The starting design is a 118-residue nanobody against a bacteriophage Mu GpT domain-containing protein from a marine sediment metagenome.

Target: MAYTQFTRAQVRTLAYERLDNNTKLWRTDEVNRLINEALRTFNALTGYWKVRVGPIATVADQVFYPLPGTMTNPMVAQWNGKSLNFASLFSMDYSRRAWQSETTTSGGEVPDEPKIWIPVGLTQFAIWPADAVAANSLLFDGVATTPVMSDDGDFIDIGSDELQSILDYVQHLAAFKEGGQEHENTGLLFKNFLKAAAERNGLLLANNAFRAWMGLDKRERQVPQRKREGVGAR

Starting binder: QVQLQESGGGLVQPGGSLRLSCIASGRSFNRYSMGWFRQVPGKERTFVSGIDHYFDDTYYVNSVKGRFTISRDRAKNTVYLQMNSLKPEDTAVYYCAAYEAFSTADYWGQGTQVTVSS

Numbering is sequential along each chain, with no antibody scheme. The binder's CDR3 lays A101 against target K50, V51, R52 and D141, and F102 against K50, M75, V76, D141 and G142. In CDR2, H53, Y54, F55 and Y59 meet target K50, W49, T70 and G54, respectively. In CDR1, N30 and R31 reach target Q5 and Y3. All structures, and all verdicts on whether binding rises, falls or holds, are computed rather than measured. Each mutant is built from and compared with the reference, the best design so far.

Should I expect S103->E to boost binding?

Prediction: No, expect a decline. S103 in CDR3 only grazes target R52. Glutamate could in principle pair with that arginine, but the mutant has no reliable modelled placement, and the contacts do not explain the loss. The starting design remains the reference.

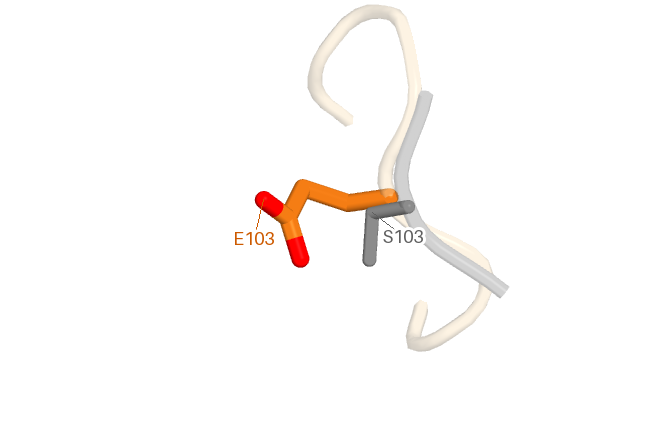
S103->E, with the old side chain gray and the new one orange; target residues, blue in close-ups, are too distant to appear here. Here and below, any dashes link polar atoms that lie close in one sampled model; some don't hold up in repeat predictions, and the text doesn't count them.

How does Y54->L together with S103->E look for binding?

Prediction: Promising, as modelled binding improves. In CDR2, leucine gives up tyrosine's hydrogen bond to target W49 but still rests against W49 and P147, while E103 only brushes target R52. Binder F55 gains target A144, and binder N30 and R74 lose target F155. Since S103->E alone is unfavorable, leucine probably supplies the gain, perhaps by fitting this nonpolar patch better. Both edits enter the reference.

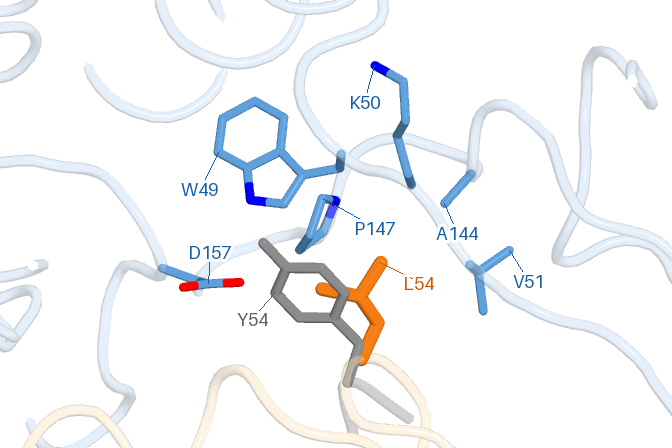
Y54->L beside target W49, K50, V51, A144 and P147.

How does Y59->L alter the interaction between binder and target?

Prediction: The interaction is greatly diminished. Y59 in CDR2 lies against target V53 and G54, whereas the mutant cannot be placed with confidence. Glycine leaves the backbone exposed, and a flat ring may cover it better than a branched leucine can. The edit is dropped.

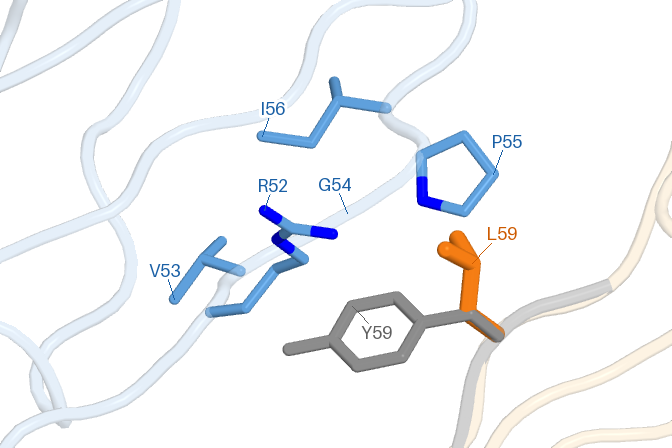
Y59->L overlaid on the reference pose, near target V53, G54 and P55.

True or false: A101->P makes the nanobody a weaker binder?

Prediction: False, it is expected to bind more strongly. Proline keeps this CDR3 position against target K50, V51 and R52, though its contact with D141 goes, and binder L54 loses target P147. The contacts do not explain the gain; proline may restrain the loop in a suitable shape. P101 joins the reference.

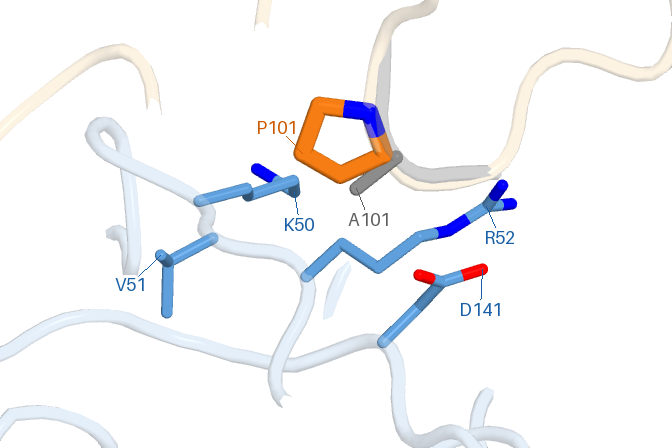
A101->P with target K50, V51, R52 and D141.

Is S28->L with R31->I something I'd regret ordering, binding-wise?

Prediction: Probably, since computed binding gets much worse. In CDR1, S28 has no lasting target contact, while R31 leans on target Y3. The mutant has no dependable pose. Losing an arginine against an aromatic ring could matter, as could exposing a greasy leucine, but the effects cannot be separated. Neither edit is kept.

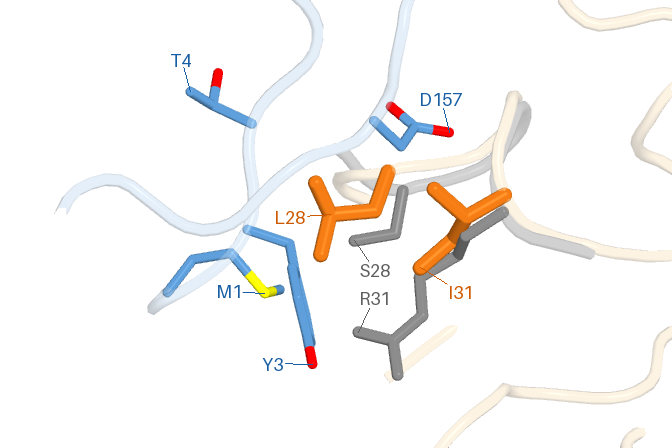
S28->L and R31->I on the reference pose, with target M1, Y3, T4 and D157.

Would you expect N30->L with L54->S to help this binder engage the target?

Prediction: No, it should hinder engagement severely. N30 in CDR1 hydrogen-bonds to target Q5, and L54 in CDR2 touches target W49. No convincing complex emerges for the mutant. Leucine's side chain cannot make that bond, and serine offers tryptophan little nonpolar surface, so either edit could be responsible. The reference stands.

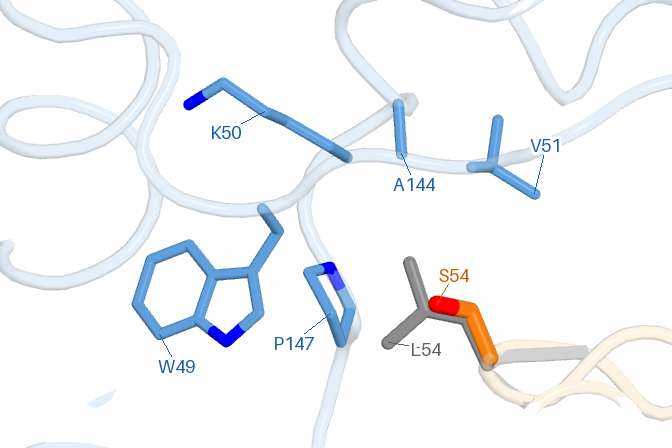
L54->S superimposed on the reference pose, near target W49 and P147.

Should I expect H53->M to boost binding?

Prediction: No, a decline is expected. H53 in CDR2 hydrogen-bonds to the backbone of target K50, whereas methionine merely skims that residue. The strand's backbone seems to need a polar partner, a role methionine fills poorly. H53 stays.

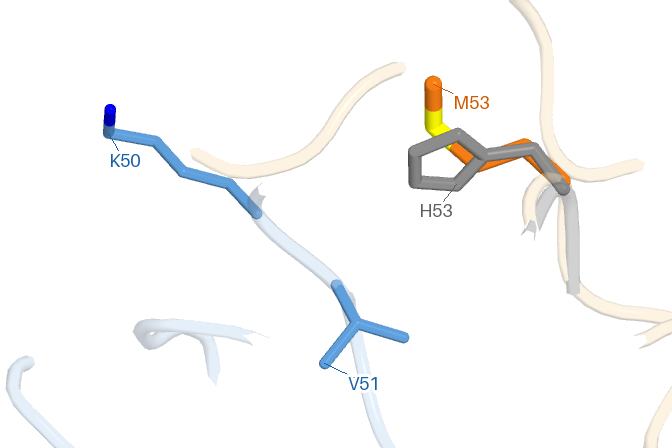
H53->M next to target K50 and V51.

How does F55->L with D57->Q look for binding?

Prediction: Very poor, with modelled binding deteriorating sharply. In CDR2, F55 sits against target T70 and A144, and D57 hydrogen-bonds to T70 in the reference. The mutant's placement is uncertain. Altering both partners of T70 may undo this patch, though neither edit is tested alone. Both are discarded.

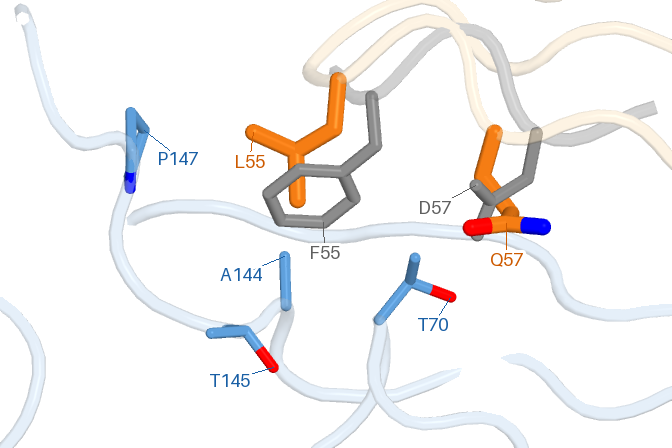
F55->L and D57->Q with target T70, A144, T145 and P147.

How does P101->R with F102->M alter the interaction?

Prediction: It is greatly diminished. In CDR3, P101 lies along target K50 to R52, while F102 nestles among K50, M75, V76, D141 and G142, its backbone hydrogen-bonded to D141. The mutant finds no trustworthy pose, plausibly because it sheds both a rigid backbone and an aromatic anchor. The reference is unchanged.

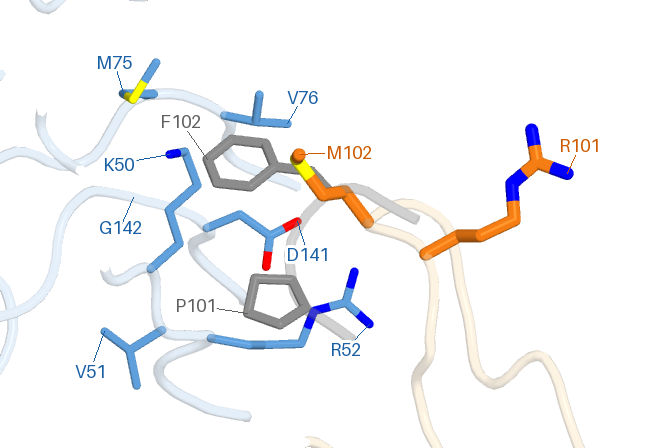
P101->R and F102->M on the reference pose, among target K50, R52, M75, V76 and D141.

True or false: F102->Y makes the nanobody a weaker binder?

Prediction: True, it is expected to be far weaker. Tyrosine adds just a hydroxyl to the CDR3 ring beside target M75, V76 and G142, yet the binder can no longer be positioned reliably. The site may lack room or a polar partner for that group. F102 is retained.

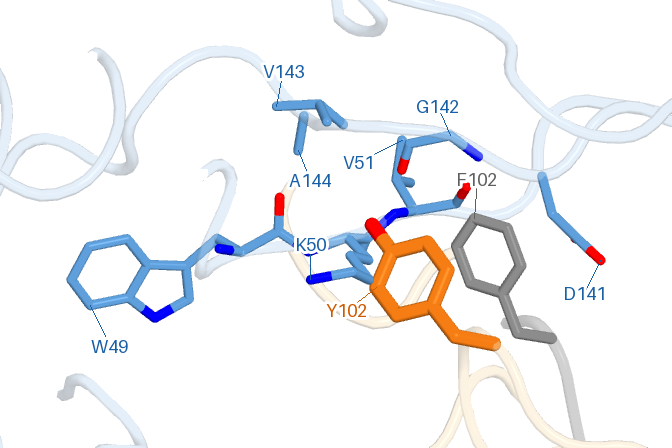
F102->Y overlaid on the reference pose, near target K50, D141 and G142.

Would I regret ordering L54->V with Y59->L?

Prediction: Probably, as computed binding falls steeply. In the reference, these CDR2 residues cover target W49 and the V53 and G54 stretch, respectively; the mutant's contacts cannot be trusted. Y59->L already does great harm alone in an earlier reference and may suffice here, leaving valine's effect unknown. Neither is carried forward.

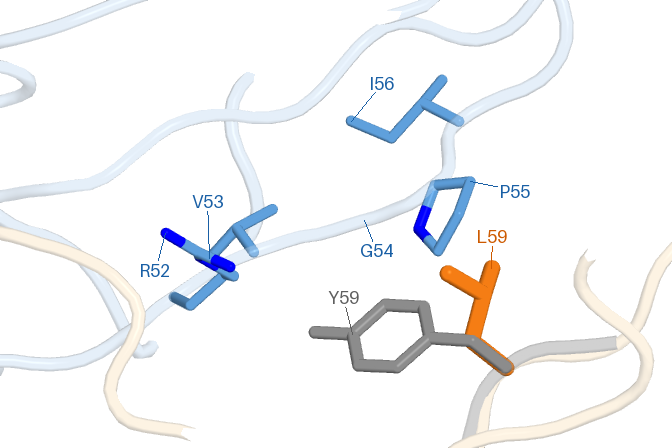
Y59->L on the reference pose, alongside target R52 through I56.

Would you expect F55->D to help the binder engage the target?

Prediction: No, engagement should suffer badly. The CDR2 ring resting on target T70 and A144 becomes a short, charged side chain, and no credible pose remains. Aspartate probably covers less surface and is costly to strip of water. F55 stays.

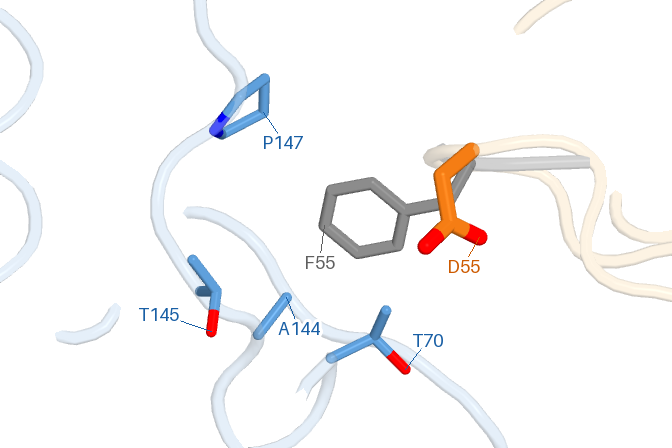
F55->D superimposed on the reference pose, near target T70 and A144.

Should I expect Y59->W to boost binding?

Prediction: Yes, a boost is likely. Tryptophan preserves this CDR2 position's contacts with target V53 and G54 and also reaches P68. Given leucine's poor showing, a broad aromatic face appears to suit this surface. W59 enters the reference.

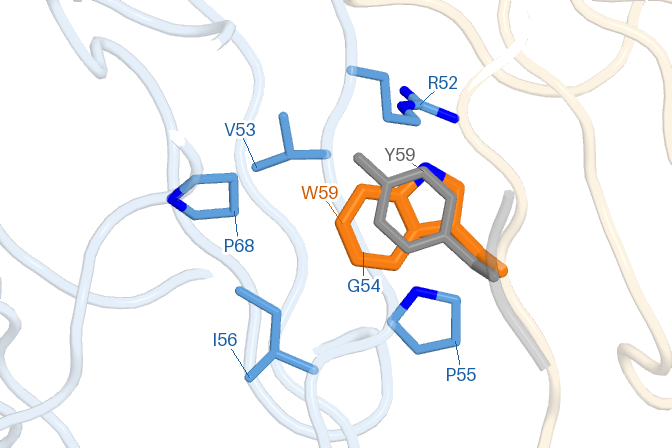
Y59->W with target V53, G54, P55 and P68.

How does L54->F with F102->L look for binding?

Prediction: Poor, with a large drop in modelled binding. L54 in CDR2 meets target W49, and F102 in CDR3 occupies the site by target M75 and V76; the mutant has no well-defined placement. Leucine may underfill that site, or phenylalanine may crowd W49, but neither edit is isolated. Both are set aside.

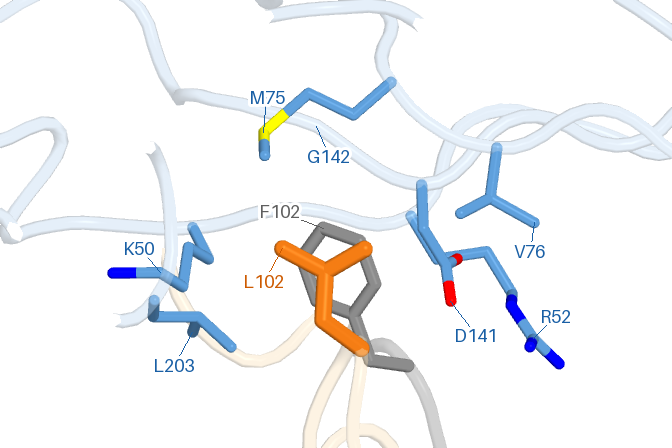
F102->L on the reference pose, among target K50, M75, V76, D141 and G142.

How does F55->L with E100->R alter the interaction?

Prediction: It is diminished. In CDR2, L55 fails to hold phenylalanine's contacts with target T70 and A144, and binder D57 loses its hydrogen bond to T70. CDR3 position 100 only grazes target R52 with either side chain. Binder L54 and P101 regain target P147 and D141, respectively, apparently without making up the loss. The contacts point to F55->L, although repulsion between the arginines could contribute. The reference holds.

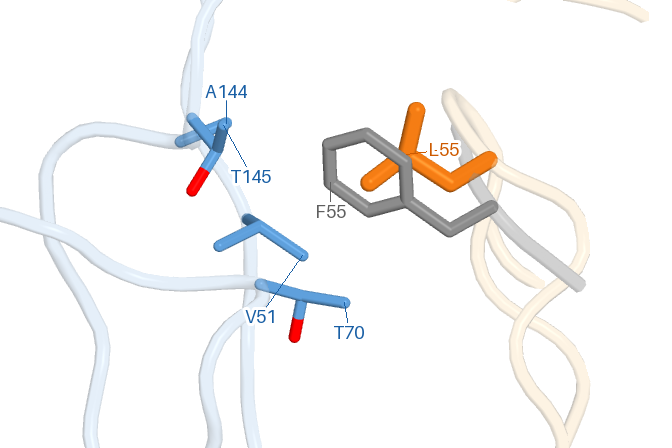
F55->L beside target V51, T70, A144 and T145.

The best design carries Y54->L, Y59->W, A101->P and S103->E. It is predicted to bind far better than the start, with moderate confidence in the modelled interface.

Final binder: QVQLQESGGGLVQPGGSLRLSCIASGRSFNRYSMGWFRQVPGKERTFVSGIDHLFDDTWYVNSVKGRFTISRDRAKNTVYLQMNSLKPEDTAVYYCAAYEPFETADYWGQGTQVTVSS

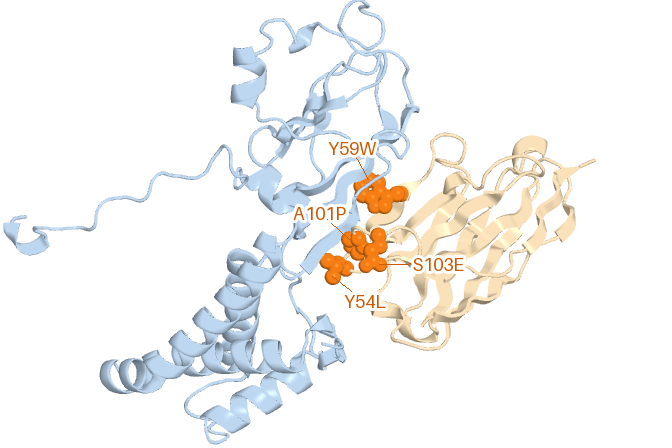
The whole final complex, with the target pale blue, the binder pale orange and the side chains that differ from the start as orange spheres.

Against this target, the predictions favor an interface carried by CDR2 and CDR3 around target W49 to G54. In CDR3, they prefer proline at binder position 101, against target K50 and V51, and phenylalanine at 102, by target M75 and V76. In CDR2, they prefer a hydrogen-bonding histidine at 53 for the target K50 backbone, leucine at 54 against target W49, phenylalanine at 55 over target T70 and A144, and a broad tryptophan at 59 reaching target P68.

Binder N30, R31 and D57 seem worth keeping for their contacts with target Q5, Y3 and T70, though each is changed only alongside another edit. E103 is carried along with no evidence of a benefit of its own. The predictions disfavor an added hydroxyl at 102, methionine at 53, a negative charge at 55 and the loss of the aromatic ring at 59.